# A nanobody against elongation factor 1-beta

Target, elongation factor 1-beta from a Euryarchaeota archaeon: MPRPIRFVSMSGLFLHRAVRCAMGSVAVTFRIMPDDADTDLESIRSRVRSTLGSALRDLREQPVAFGLKAILAVAVVSDASGGSDPLEQSLAAIPGVGSVETVDVTLI

Starting nanobody, numbered sequentially along its chain: QVQLQESGGGLVQAGGSLRLSCAASGSTLGDNLITWYRQAPGKQREWVATMLPSGPIVYASSVEGRFTLSRDNAKNTVYLQMNSLKPEDTAVYYCNLNTRDGSYWGQGTQVTVSS

In silico complex, binder last:
């Protein structure tokens, strides 16, 4: 049975930003580690943008050790239950990526 | 206003096939994430398959090899081809379009697989 459309503002408090009742969105932060210190980070960044498309909200580099940087990607996905799994799997499949770790999940 | 309309569900015998459709209006499929979920009675909504804007299509392990996602940009429609169906595939199937402006769901289409 599909979930009925509800207005969350039934609590009597109406926020300026319309609340999409029964619809959860989460901001997920992935830490993407290259498989080698010599890996071309620009190539990975470009593939992250094309892979995540409109879901991608922020993309930056994070120093993690001498000569080694990680990529932090923030994406917004619709449903928290299993919703970020395909993104994590797709990011892990990018050439040059050694690992992908979800380091934050925030309801928005 | 963005709207999604699922169709193609029905009753099928185990081993059979169905093709589900998700037609979008008010937004293009474009650069957005498109995901199928399903929900069996008494169970949580389960991720089935996602089409990312670029890169591989990703499937849940329970359906990999049996289900295939595709899209027709001219018709603004996503398809879920379901082959080798099993009774455990019985569920309401939902299409989700994840855009910069919001997340949108269809009403769902019932798939029932009899043994």
């Amino acid at each position: 049975m599909p979930r009925p459309i509800r207005f969350v503002s039934m609590s009597g408090l109406f926020l300026h930003r319309a609340v999409r009742c029964a619809m959860g969105s989460v901001a997920v932060t992935f830490r993407i580690m290259p498989d080698d210190a010599d890996t071309d980070l620009e190539s990975i960044r470009s593939r992250v943008r094309s892979t995540l498309g409109s879901a991608l909200r922020d993309l930056r580099e994070q120093p993690v050790a001498f000569g080694l940087k990680a990529i932090l990607a923030v994406a917004v996905v619709s449903d928290a239950s299993g919703g970020s799994d395909p993104l994590e799997q797709s990011l892990a499949a990018i050439p040059g990526v050694g690992s992908v770790e979800t380091v934050d999940v925030t309801l928005i | 206003q963005v709207q999604l309309q699922e169709s193609g569900g029905g009753l099928v015998q185990a081993g059979g096939s169905l093709r589900l459709s998700c037609a979008a209006s008010g937004s293009t499929l474009g650069d957005n994430l498109i995901t199928w979920y399903r929900q069996a009675p008494g169970k949580q909504r389960e991720w089935v398959a996602t089409m990312l804007p670029s890169g591989p299509i990703v499937y849940a392990s329970s359906v990999e090899g049996r289900f295939t996602l595709s899209r027709d940009n001219a018709k603004n429609t996503v398809y879920l081809q379901m082959n080798s169906l099993k009774p455990e595939d019985t569920a309401v199937y939902y299409c989700n379009l994840n855009t910069r402006d919001g997340s949108y769901w269809g009403q769902g289409t019932q798939v029932t697989v009899s043994s």

All structures, and every judgment of how an edit affected binding, came from computation rather than measurement.

Round 1. The starting binder received Leu52Phe + Ser54Asn + Pro56Asn + Asn98Asp. In CDR2, Leu52 had touched target Thr51 and Leu87, Ser54 had shared a backbone hydrogen bond with target Ser50, and Pro56 had grazed target Ser90. In CDR3, Asn98 had bonded to the backbone of target Val76. The predicted effect was positive, and all four edits were kept. Phe52 lay against target Thr51, Leu52, Pro86, Leu87 and Ser90, while Asn54 hydrogen-bonded to target Thr51 and Asp98 to target Ser78. The larger ring may have filled the space between the helices better, but its share was not isolated.

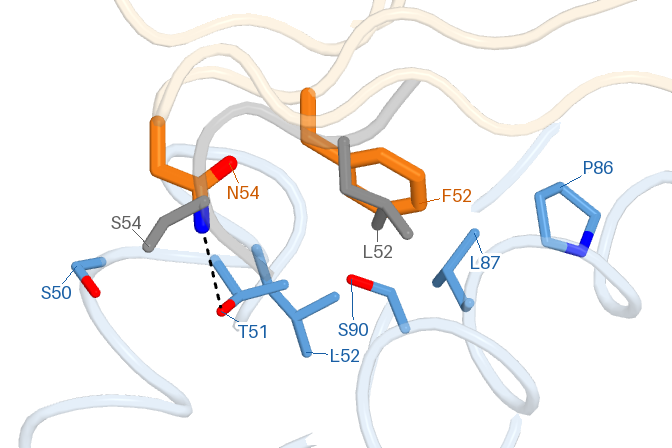
Leu52Phe + Ser54Asn beside target Thr51, Pro86 and Leu87, with old side chains gray, new ones orange and target residues blue. Throughout, dashed lines are the polar contacts of just the one model drawn; the discussion ignores those that don't recur across predictions.

Round 2. Pro53Val + Arg100Ala replaced a CDR2 proline resting on target Leu52 and Gly53 and a CDR3 arginine touching target Ser54. The variant scored far below the best design so far. Backbone hydrogen bonds formed to target Thr51 and Arg57, but the binder shifted, giving up contacts with target Gly82, Pro86 and Leu87. Losing proline's rigidity may have contributed.

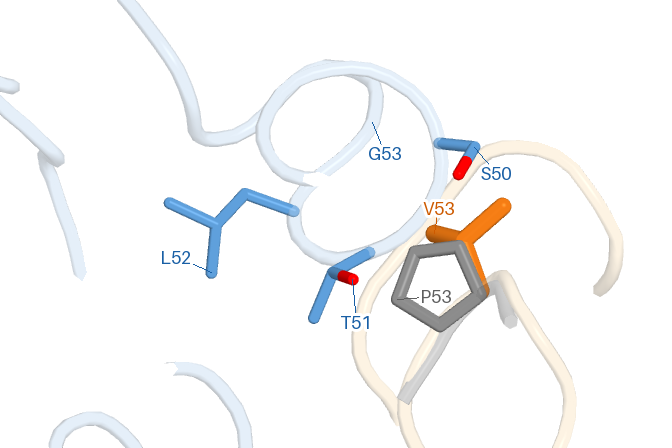
Pro53Val near target Thr51, Leu52 and Gly53, with the old binder laid onto the new pose.

Round 3. Next came Thr50Pro + Phe52Tyr + Asn54Glu + Asp101Glu. Binder Thr50 had touched target Pro86, Phe52 and Asn54 had met target Thr51, and Asp101 had lacked a steady partner. The predicted loss was large. No reliable binding arrangement emerged, so the cause was unclear, although a new proline could have distorted the start of CDR2.

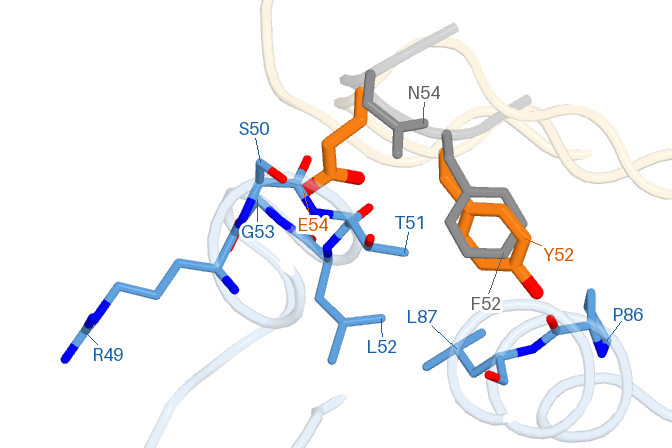
Phe52Tyr + Asn54Glu overlaid on the earlier pose, near target Ser50, Thr51 and Leu87.

Round 4. Asp31Lys + Phe52Asn + Asn54Gln + Thr99Asp spanned all three binder loops. The backbones of Asp31 and Thr99 had bonded to target Ser54 and Arg57, respectively, while Phe52 and Asn54 had engaged the target's helical patch. Predicted affinity was much lower, and the binder could not be placed with confidence. Trading the aromatic ring for a small amide was one plausible cause.

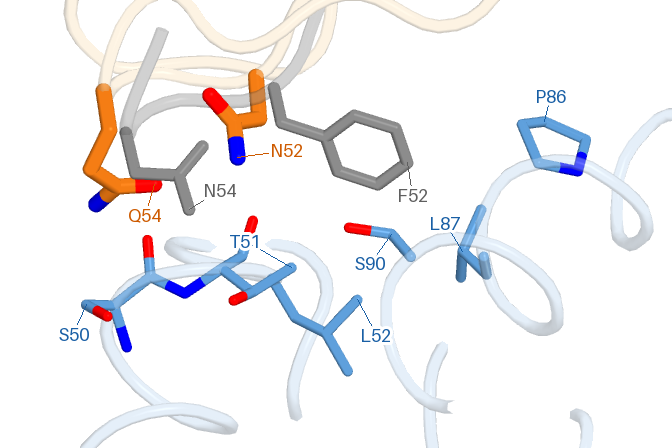
Phe52Asn + Asn54Gln overlaid on the earlier pose, near target Thr51, Pro86 and Leu87.

Round 5. Phe52His + Asn54Asp altered just the ring between the target helices and the amide bonded to target Thr51. The predicted effect was strongly negative, and the modelled complex was uncertain. A more polar ring may have suited the surface around target Leu87 poorly, or aspartate may have failed to replace an amide that can donate hydrogen bonds.

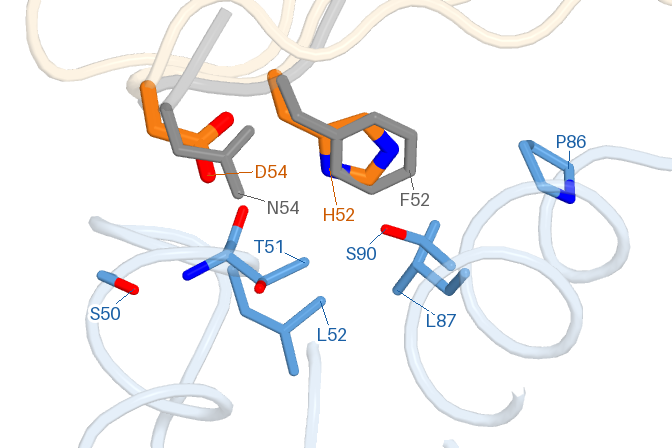
Phe52His + Asn54Asp overlaid on the earlier pose, near target Ser50, Thr51 and Leu87.

Round 6. Arg100Lys alone exchanged the basic residue lying against target Ser54. It scored below the best design so far. Lys100 kept that contact and bonded through its backbone to target Arg57, and binder Trp105 reached target Ala80. However, binder Trp47, Thr50 and Asn96 parted from target Gly82, Pro86 and Ser78, respectively. With charge unchanged, these distant losses may have been responsible.

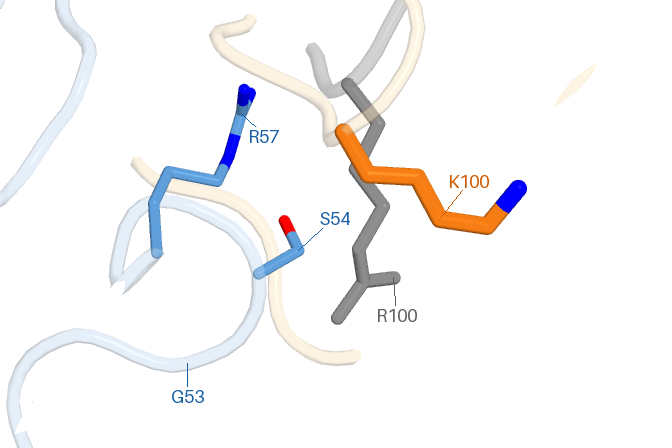
Arg100Lys beside target Gly53, Ser54 and Arg57.

Round 7. Leu33Ile reshaped a CDR1 side chain that had touched target Ala55 and Leu87. A predicted gain followed, and the edit was carried forward. Ile33 sat against target Leu52 and Ala55. Binder Asn56 gained a hydrogen bond to target Ser90 and Trp105 met target Ala80, though other contacts lapsed, including the bond from Asp98 to target Ser78. Branching nearer the backbone perhaps fitted this nonpolar spot better.

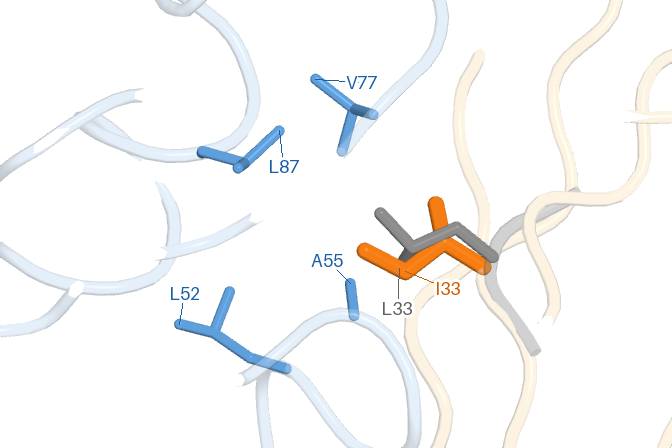
Leu33Ile among target Leu52, Ala55, Val77 and Leu87.

Round 8. Arg100Lys + Ser103Gly changed CDR3. Arg100 had by now bonded to the backbone of target Leu56 and lay near the like charge of target Arg57, while Ser103 had touched target Ser78. Predicted affinity was higher, and both edits stayed. Lys100 retained a backbone bond to target Arg57 without the close approach of charges. Gly103 only brushed the target, whose Ser78 regained its bond with binder Asp98 and met Trp105. Less repulsion or more room may have helped. Given round 6, lysine's effect probably depended on Gly103 or Ile33, or glycine outweighed its cost.

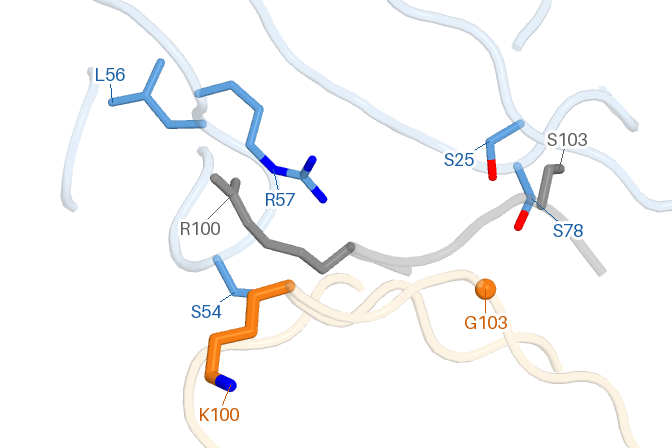
Arg100Lys + Ser103Gly beside target Leu56, Arg57 and Ser78.

Round 9. Asn54Ser + Asp98His replaced binder residues that had hydrogen-bonded to target Ser50 and Thr51, and to target Ser54 and Ser78, respectively. The result was a large predicted loss, with no dependable pose. Serine may have been too short to reach its partner, or histidine too bulky beside the target strand.

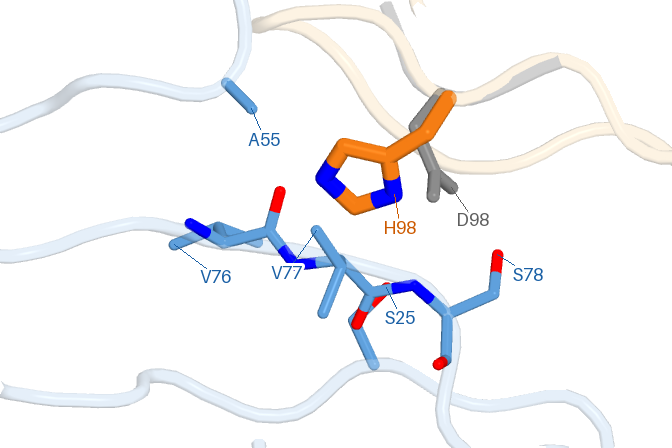
Asp98His overlaid on the earlier pose, near target Val76, Val77 and Ser78.

Round 10. Phe52Tyr added only a hydroxyl to the ring touching target Thr51, Pro86, Leu87 and Ser90. It scored far below the best design so far. Tyr52 preserved those contacts and added hydrogen bonds to the backbone of target Pro86 and Leu87, while binder Asp98 lost its backbone bond to target Ser54. The contacts hardly explained so large a drop. Stripping water from the hydroxyl may have cost more than its bonds returned.

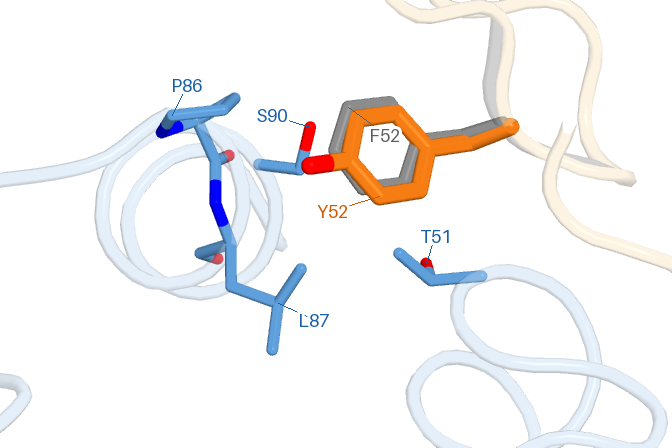
Phe52Tyr near target Thr51, Pro86, Leu87 and Ser90, with the old binder laid onto the new pose.

Round 11. The edits were Ile33Phe + Thr50Ser + Asn54Arg + Asp98Gly. In that order, the old residues had touched target Leu52 and Ala55, Pro86, Ser50 and Thr51, and Val77 and Ser78. Predicted affinity was far lower. Without a trustworthy complex, crowding by phenylalanine or arginine and removal of the aspartate side chain all remained possible causes.

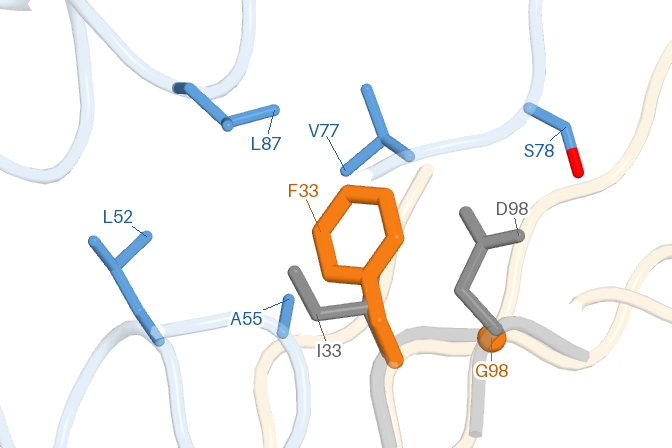
Ile33Phe + Asp98Gly overlaid on the earlier pose, near target Leu52, Ala55 and Ser78.

Round 12. Phe52Val + Pro53Phe + Asn54Asp + Gly103Tyr rewrote the CDR2 stretch covering target Ser50 to Gly53, along with a glycine that had skimmed target Ser25 and Ser78. The predicted effect was sharply negative, and the binder's position was unresolved. Moving aromatic bulk along the loop may have spoiled its fit.

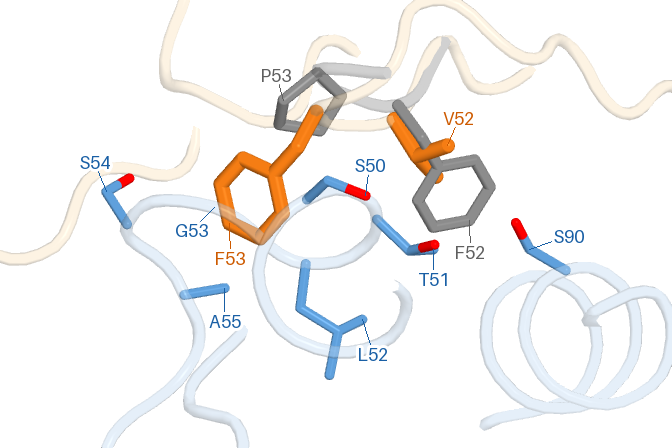
Phe52Val + Pro53Phe overlaid on the earlier pose, near target Thr51, Leu52 and Gly53.

Round 13. Asp31His + Ile33Pro + Phe52Tyr + Asn56Ser followed. Binder Asp31 and Ile33 had together covered target Leu52 to Ala55, and Phe52 and Asn56 had both reached target Ser90. This variant scored far below the best design so far and gave no reliable contacts. Tyrosine had already been costly alone, and proline may also have bent CDR1.

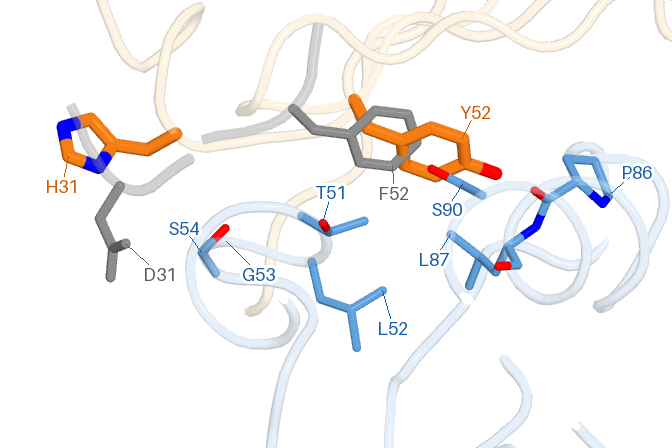
Asp31His + Phe52Tyr near target Gly53, Ser54, Pro86 and Leu87.

Round 14. Asn56Ser by itself shortened the side chain hydrogen-bonded to target Ser90. Predicted affinity was essentially unchanged, and Asn56 was retained. Ser56 had no lasting partner, binder Pro53 gained contact with target Thr51, and Trp105 left target Met23. The lost bond seemed dispensable, perhaps because water could replace it.

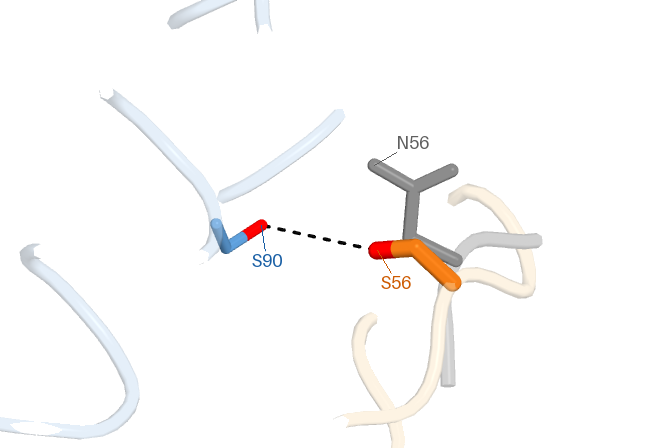
Asn56Ser beside target Ser90.

Round 15. Phe52Leu + Asn54Val removed the ring between the helices and the amide engaging target Ser50 and Thr51. A large predicted loss resulted. Binder Leu52 still touched target Thr51, Leu87 and Ser90 but missed Pro86, and Val54 merely grazed target Ser50. Binder Ile33, Val58 and Asp98 also lost contacts. Reduced packing and missing hydrogen bonds could each have contributed.

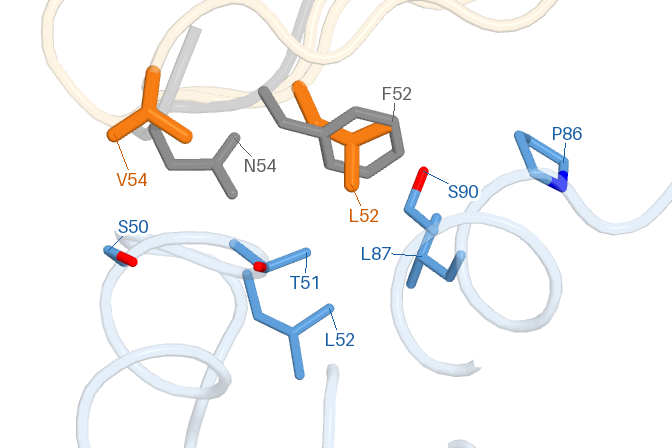
Phe52Leu + Asn54Val beside target Ser50, Thr51, Pro86 and Leu87.

Round 16. In Asp31Glu + Asn32Asp + Ile33Tyr + Phe52Ser, the first two old residues had hydrogen-bonded to target Ser54, Ile33 had rested on target Leu52 and Ala55, and Phe52 had bridged the helices. Predicted affinity was much lower, and no convincing complex formed. Serine may have left a gap, or tyrosine may have crowded CDR1.

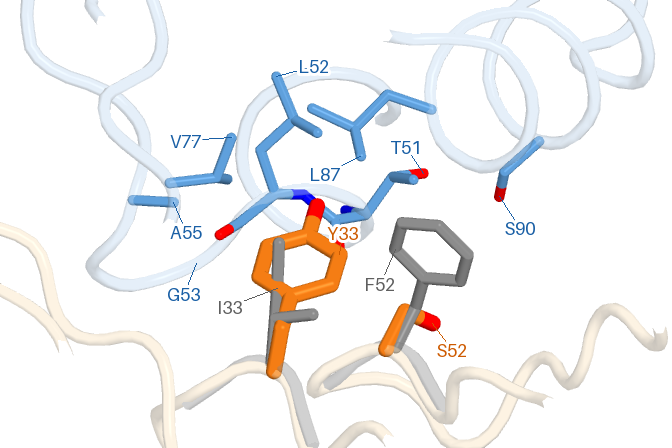
Ile33Tyr + Phe52Ser overlaid on the earlier pose, near target Leu52, Ala55 and Leu87.

The best design overall came from round 8 and scored far above the start, with a confidently predicted interface. It carried Leu33Ile + Leu52Phe + Ser54Asn + Pro56Asn + Asn98Asp + Arg100Lys + Ser103Gly.

Final sequence: QVQLQESGGGLVQAGGSLRLSCAASGSTLGDNIITWYRQAPGKQREWVATMFPNGNIVYASSVEGRFTLSRDNAKNTVYLQMNSLKPEDTAVYYCNLDTKDGGYWGQGTQVTVSS

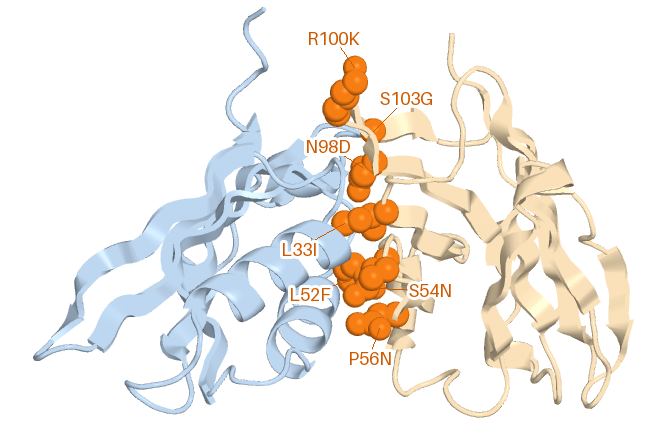
The final complex, with the target pale blue, the binder pale orange and the changed side chains as orange spheres.

For this target, the predictions favored closely fitted nonpolar side chains bordered by hydrogen bonds. The clearest preferences, each supported by a single edit, were phenylalanine over tyrosine at binder position 52, against target Thr51, Pro86, Leu87 and Ser90, and isoleucine over leucine at position 33, against target Leu52 and Ala55. Around them, the favored binder had Pro53 on target Gly53, the Asn54 amide at target Thr51, Asp31 and Asn32 bonded to target Ser54, and the Asp98 carboxylate at target Ser78, although these positions were changed only in combinations. Lys100 was favored only alongside Gly103 and Ile33, while position 56 accepted asparagine or serine.

The predictions argued against adding a hydroxyl to binder Phe52, and against combinations that shrank that ring, made it polar, or replaced Pro53, Asn54 or Asp98. Extra hydrogen bonds alone were a poor guide to predicted affinity.